# A minibinder against a Pseudomonas DUF1652 domain-containing protein

The binder covered one face of a β-sheet, and the loops beside it, on a DUF1652 domain-containing protein from Pseudomonas. This surface offered a hydrophobic patch of valine, phenylalanine and methionine, bordered by threonines, an aspartate and an arginine. The 84-residue minibinder lay across it with its second and third helices.

Target sequence: MHSWKKISLTEGLERSLPGHTVDCVLINGWTATVFVRQPEHESMFCTTGINLAKLADSSSVQQLADEITFEVDMSRNRSAG

Starting binder: MSRAELERRARRLLAAVEAEQERLFDEVERRSEASPEFLENFRILKDEFESVAKAKDAEYKIKYARKVRRIFHQLADAELAAAQ

A model of the two together, with the target as the first chain:
Amino acid sequence: MHSWKKISLTEGLERSLPGHTVDCVLINGWTATVFVRQPEHESMFCTTGINLAKLADSSSVQQLADEITFEVDMSRNRSAG
Amino acid sequence: MSRAELERRARRLLAAVEAEQERLFDEVERRSEASPEFLENFRILKDEFESVAKAKDAEYKIKYARKVRRIFHQLADAELAAAQ
Repeated sequence: MHSWKKISLTEGLERSLPGHTVDCVLINGWTATVFVRQPEHESMFCTTGINLAKLADSSSVQQLADEITFEVDMSRNRSAG
Repeated sequence: MSRAELERRARRLLAAVEAEQERLFDEVERRSEASPEFLENFRILKDEFESVAKAKDAEYKIKYARKVRRIFHQLADAELAAAQ
């Protein structure tokens, strides 16, 4: 069961992306889909196919949270045009 | 494609996904006792679908409704398989 990784990832993302709503759905107990919404823009960033089983520890989970945060930030900057 | 045609296509897709998620939920309830985790995940996904349905941009709606539909199916399939 990889529920702690889902919770840790969600909390990490919420810390890095204040003001965003972060939701994570687990499929088969190990594949995650992450939704990140910015309320004032009604836009959604969605990434699928995250294999939580391959994340060995909390450091790996935090690294993934940082990567997703970067992708969200890049997505926002491109949409600002 | 005209804006009206895109909007019609988006509306038809949203209606199809709404019907599919209802059918998938009923299938899980009929064939198994839905786990608390399934109920929570399904509710989250339904909320995301409702957010997509309220968006203004038809292309955005089509793109994300397809993604949400796939995840509804994956979630239901996983729950039914776990009940074995």

All structures and outcomes here were computed, and none was measured in an experiment. In each round a script mutated the reference, meaning the best design so far, and the variant was compared with it. Mutations were always in the binder.

1. Leu45 to Gly was paired with Ala78 to Met. Leu45, in helix 2, had rested on the target's Phe35, while Ala78, in helix 3, only grazed its Ile27 and Asn28. The variant scored below the starting design and could not be placed reliably. Glycine probably cost both hydrophobic contact and helix stability, though the methionine may have contributed.

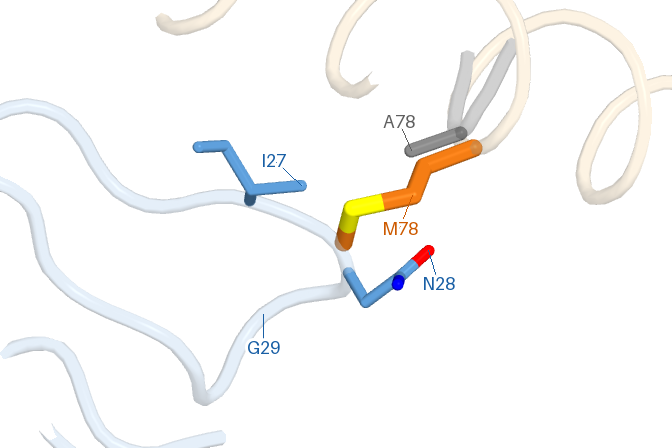
Ala78 to Met near target Ile27 and Asn28, with the old side chain gray, the new one orange and target residues blue. These views use one predicted model apiece and draw its polar contacts as dashes; the text goes by what most predictions agree on, which may be fewer bonds.

2. Gln74 to Phe and Ala78 to Ser altered helix 3, where Gln74 had leaned on target Ile27 and Ala78 had brushed Ile27 and Asn28. The pair was predicted to be harmful. No dependable binding geometry emerged, so there were no contacts to explain why.

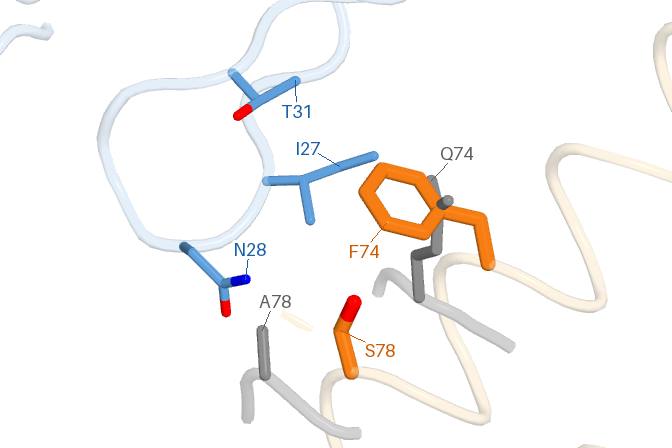
Gln74 to Phe and Ala78 to Ser, with target Ile27, Asn28 and Thr31.

3. Glu48 to Phe came with Gln74 to Tyr, again beside target Ile27. Glu48, in helix 2, had touched the target's Phe35 and Met44 and formed a salt bridge with its Arg37, but sat near its negatively charged Asp23. The variant scored about level with the reference and was not kept. Phe48 spread over target Phe35, Arg37 and Met44 through Cys46, Tyr74 stayed on Ile27, and binder Ser51 gained a hydrogen bond to Arg37. Broader packing may have offset the lost salt bridge.

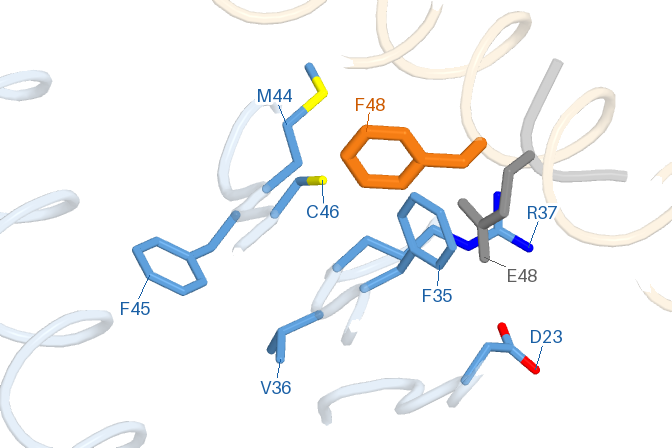
Glu48 to Phe, with target Asp23, Phe35, Arg37 and Met44.

4. This round combined Tyr60 to Phe with Gln74 to Glu. Tyr60, in helix 3, had lain against target Ser43 and Met44 and hydrogen-bonded to the Met44 backbone, while Gln74 met Ile27. The mutations were predicted to be harmless but were not adopted. Phe60 lost the hydrogen bond and added contact with target Glu42, perhaps in compensation. Glu74 scarcely reached Ile27, and binder Tyr64 left target Cys46.

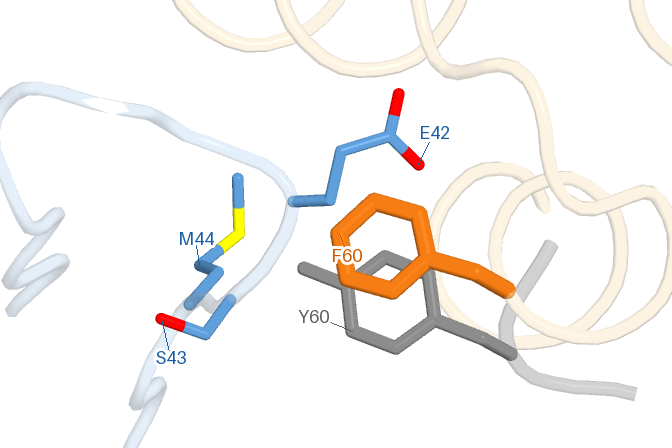
Tyr60 to Phe, with target Glu42, Ser43 and Met44.

5. Next came Glu40 to Asp and Tyr64 to Leu. Glu40, in helix 2, had skimmed target Lys6, and Tyr64, in helix 3, had covered target Met44 and Cys46 and hydrogen-bonded to the Met44 backbone. The predicted effect was neutral, and the reference stood. Asp40 had no lasting contact and Leu64 touched only Met44, suggesting that a smaller hydrophobic group sufficed in this background.

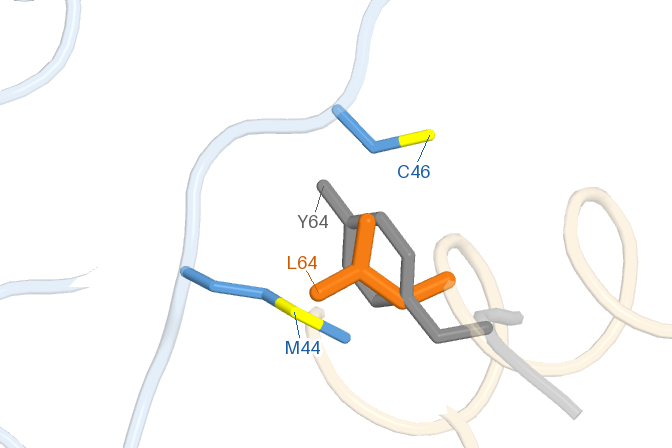
Tyr64 to Leu, with target Met44 and Cys46.

6. Asn41 to Gln accompanied Leu75 to Pro. Asn41, in helix 2, had sat on target Val25 and hydrogen-bonded to the Leu26 backbone, and Leu75, in helix 3, lightly touched both. The pair was predicted to destabilize the complex, and the binder's position became uncertain. Proline likely disrupted the helix, and the longer amide may have fitted the backbone poorly.

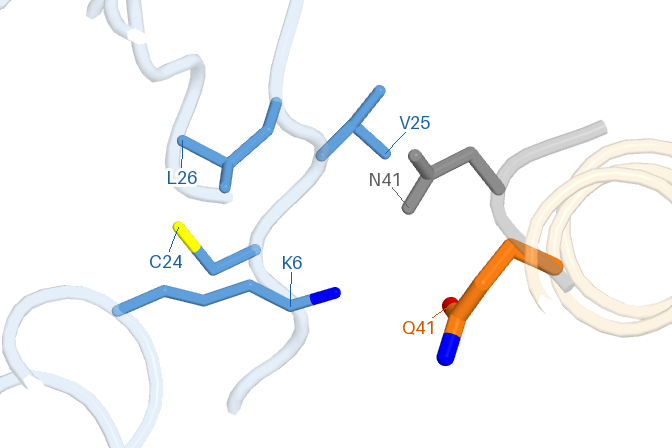
Asn41 to Gln, with target Val25 and Leu26.

7. Ile44 to Tyr and Lys67 to Phe put a ring on each interface helix. Ile44 had contacted target Asp23 and Val25, while Lys67 just reached target Cys46. The variant scored below the reference, with no well-defined arrangement on the target. One or both rings may have been too bulky to lie against the sheet.

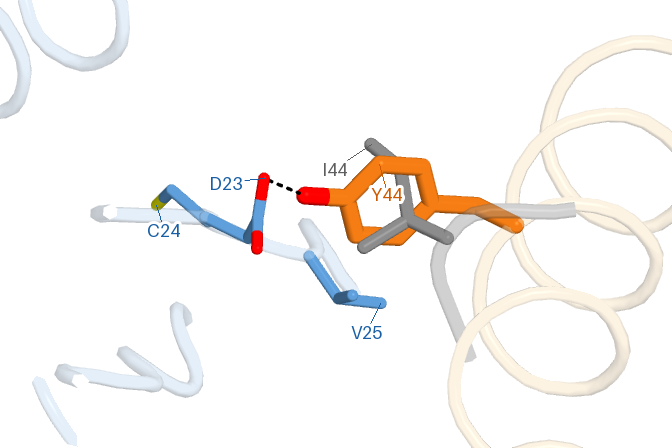
Ile44 to Tyr, with target Asp23, Cys24 and Val25.

8. Glu48 to Tyr and Gln74 to Trp replaced the binder's salt-bridge partner for target Arg37 and its contact with target Ile27. Together they were predicted to be harmful. The complex was not modelled with confidence, so contacts could not show which mutation was responsible.

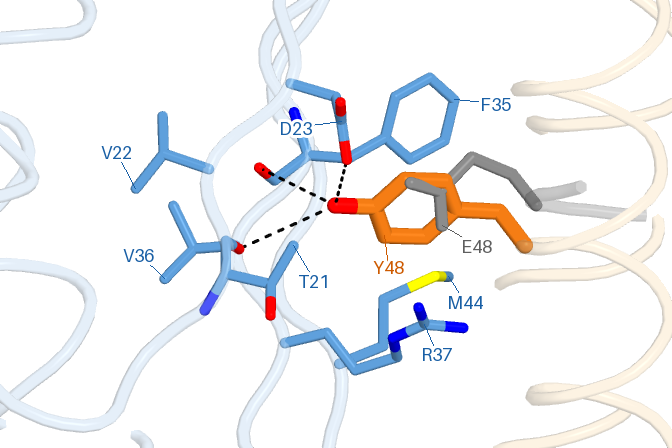
Glu48 to Tyr, with target Asp23, Phe35, Arg37 and Met44.

9. Glu48 to Tyr was tried with Ser51 to Ile, a turn further along helix 2. Glu48 had lain near target Asp23 and Arg37, and Ser51 hardly touched that arginine. The variant scored far above the reference and replaced it. Tyr48 hydrogen-bonded to Asp23 and packed against it and target Phe35, Arg37 and Met44, while Ile51 covered Arg37, Ser43 and Met44. Exchanging charge repulsion for a hydrogen bond while burying more surface plausibly explained the gain, though neither mutation was tested alone. In hindsight, Trp74 was the likelier problem in round 8.

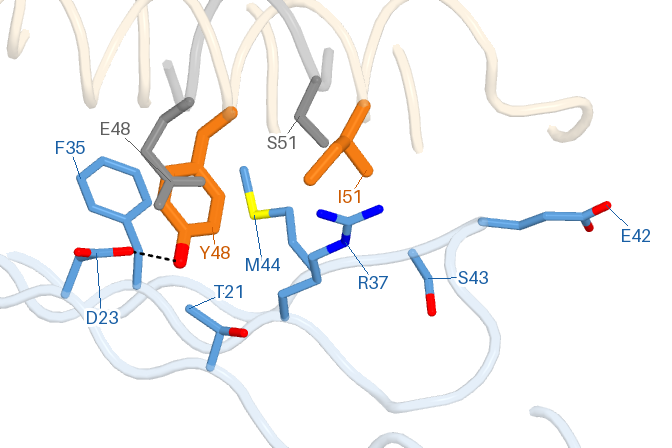
Glu48 to Tyr and Ser51 to Ile, with target Asp23, Phe35, Arg37, Ser43 and Met44.

10. Phe25 to Glu was combined with Ile71 to Val. The binder's Phe25, in helix 1, had no regular target contact, whereas Ile71, in helix 3, touched target Thr33, Phe35 and Thr48. The pair was predicted to be helpful and was carried forward. Val71 kept only Thr33. Binder Lys67 settled on target Cys46, while Gln74 and Leu75 lost their packing with target Ile27 and Val25, respectively. These contacts did not explain the improvement.

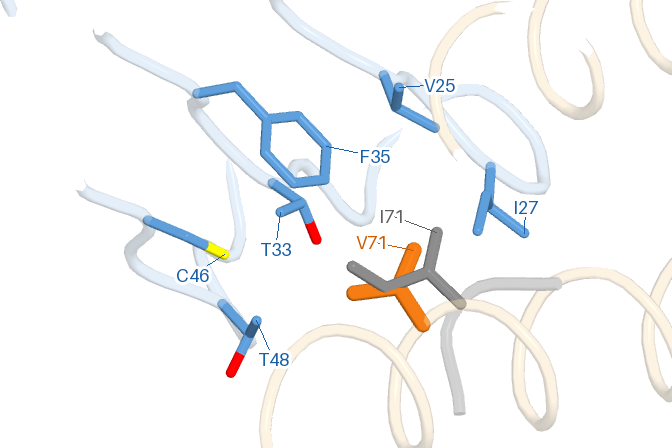
Ile71 to Val, with target Thr33, Phe35 and Thr48.

11. Tyr60 to Phe returned alongside Glu79 to His. Tyr60 had hydrogen-bonded to the target's Met44 backbone, and Glu79, late in helix 3, had no persistent target partner. The variant scored far below the reference. Phe60 touched Met44 without that bond, and His79 stayed clear. The missing hydroxyl was the likely cause, despite new hydrogen bonds from the binder's Lys56 backbone to target Glu42 and from its Tyr64 to the Met44 backbone.

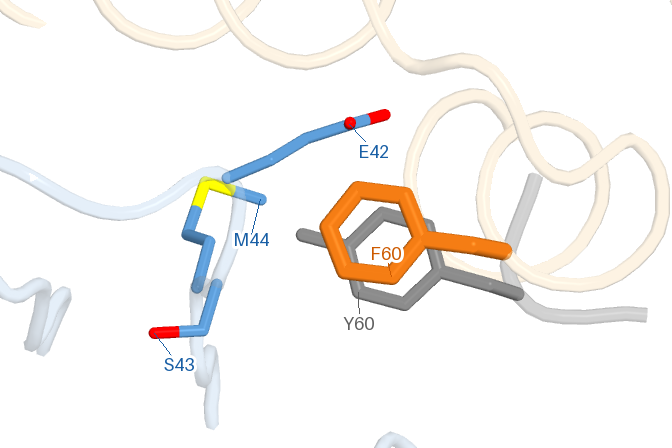
Tyr60 to Phe, beside target Glu42, Ser43 and Met44.

12. Here Tyr60 to Phe went with Lys67 to Val. The old residues had hydrogen-bonded to the target backbone at Met44 and Cys46, respectively. The mutations were predicted to destabilize the complex greatly. Both new side chains touched those partners without the bonds, and binder Leu45 gained contact with target Val25. Two large losses sharing Phe60 suggested that the hydroxyl mattered in this background, although its removal had been tolerated in round 4.

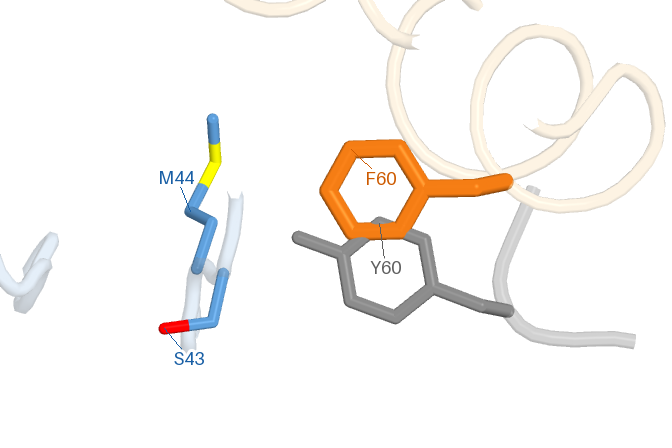
Tyr60 to Phe, with target Ser43 and Met44.

13. Tyr64 to Trp and Arg69 to Leu both fell in helix 3. Tyr64 had lain along target Met44, Phe45 and Cys46, while Arg69 made no stable target contact. The pair was predicted to be very harmful. Trp64 kept the same partners, Leu69 found none, and binder Lys56 and Tyr60 gained hydrogen bonds with target Glu42. The contacts gave no clear cause, though the larger ring may have shifted the binder.

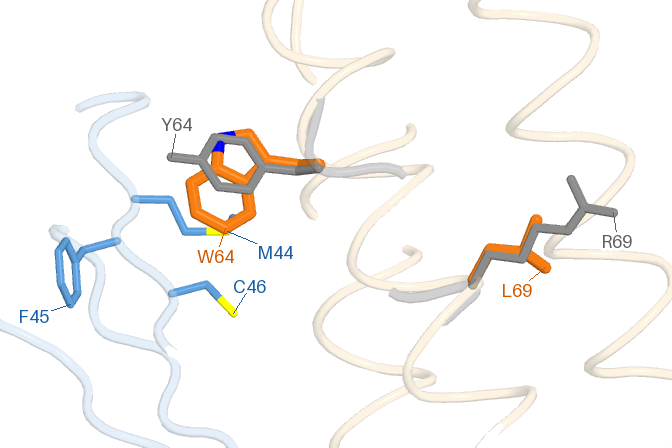
Tyr64 to Trp and Arg69 to Leu, with target Met44, Phe45 and Cys46.

14. Val71 to Thr and Leu75 to Ile changed residues resting on target Thr33 and Ile27, respectively. They were predicted to stabilize the complex, and the variant became the reference. Thr71 hydrogen-bonded to Thr33 and also touched target Val25, while Ile75 stayed on Ile27. Binder Lys67 and Arg70 reached target Thr48 and binder Val68 met target Phe35, although Lys67 lost its bond to the Cys46 backbone. Threonine, shaped like valine but bearing a hydroxyl, probably suited this partly polar spot, though Ile75 may have shared the credit.

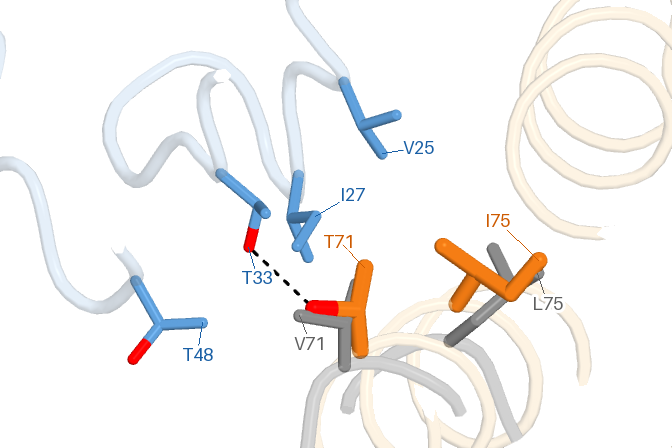
Val71 to Thr and Leu75 to Ile, with target Val25, Ile27, Thr33 and Thr48.

15. Asn41 to Ser was made with Ala78 to Ile. Asn41 had engaged target Val25 and the Leu26 backbone, while Ala78 grazed target Ile27 and Asn28. The variant scored below the reference. Ile78 made fuller contact with both neighbours, but Ser41 lost the hydrogen bond and most of its packing, and binder Arg70 left target Thr48. Serine was probably too short to replace asparagine.

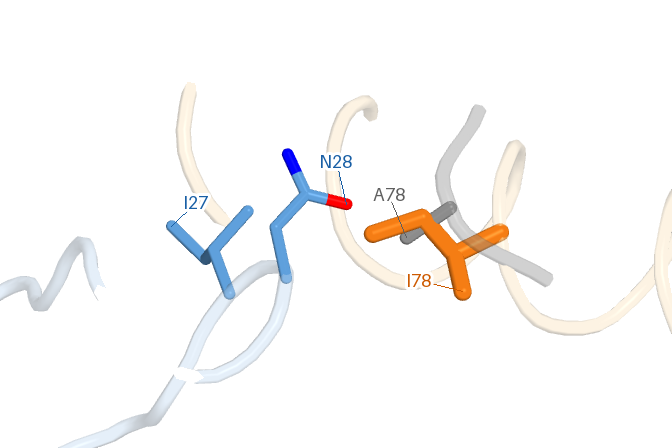
Ala78 to Ile, with target Ile27 and Asn28.

16. Tyr48 to Glu was paired with Tyr64 to His. Tyr48 had bonded to target Asp23 amid Phe35, Arg37 and Met44, and Tyr64 had spanned target Met44 through Cys46. The pair was predicted to be strongly harmful. Glu48 again put negative charge beside Asp23, and His64 lost Cys46. Binder Ile51 and Arg70 left target Met44 and Thr48, respectively, though Lys67 regained its backbone bond. Repulsion and thinner packing were the likely causes, consistent with round 9.

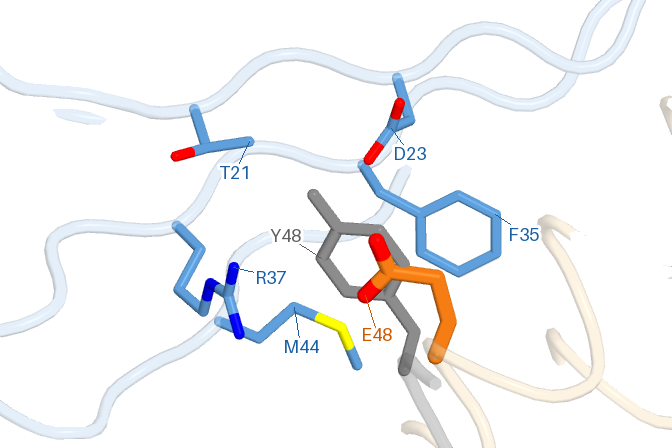
Tyr48 to Glu, with target Asp23, Phe35, Arg37 and Met44.

The best design came from round 14 and scored far above the start, with a confidently predicted interface. It carried Phe25 to Glu, Glu48 to Tyr, Ser51 to Ile, Ile71 to Thr (by way of Val) and Leu75 to Ile.

Final binder: MSRAELERRARRLLAAVEAEQERLEDEVERRSEASPEFLENFRILKDYFEIVAKAKDAEYKIKYARKVRRTFHQIADAELAAAQ

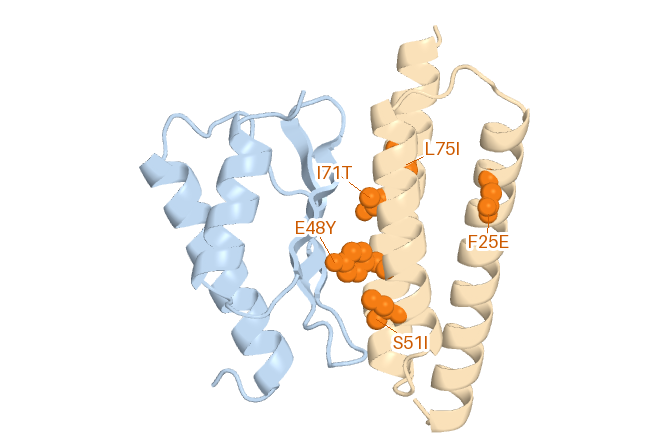
The final complex, with the target pale blue, the binder pale orange and side chains that differ from the start as orange spheres.

The predictions favored hydrophobic cover over the target's Val25, Phe35 and Met44, edged with uncharged hydrogen-bonding groups. On binder helix 2, that meant Asn41 for the target backbone, aliphatic side chains at 44, 45, 51 and 52, and Tyr48 for target Asp23. On helix 3, it meant Tyr60 for the Met44 backbone, Tyr64 packed alongside, Thr71 for target Thr33, Lys67 and Arg70 against target Thr48, and Gln74 and Ile75 against target Ile27.

Because mutations came in pairs, what to avoid was less certain. The predictions disfavored variants with glycine or proline within the interface helices, an acid restored beside target Asp23, a longer or shorter residue at 41, rings at 44 and 67, or tryptophan at 64 or 74. Once Tyr48 and Ile51 were in place, every variant that replaced Tyr60 or Tyr64 scored far lower.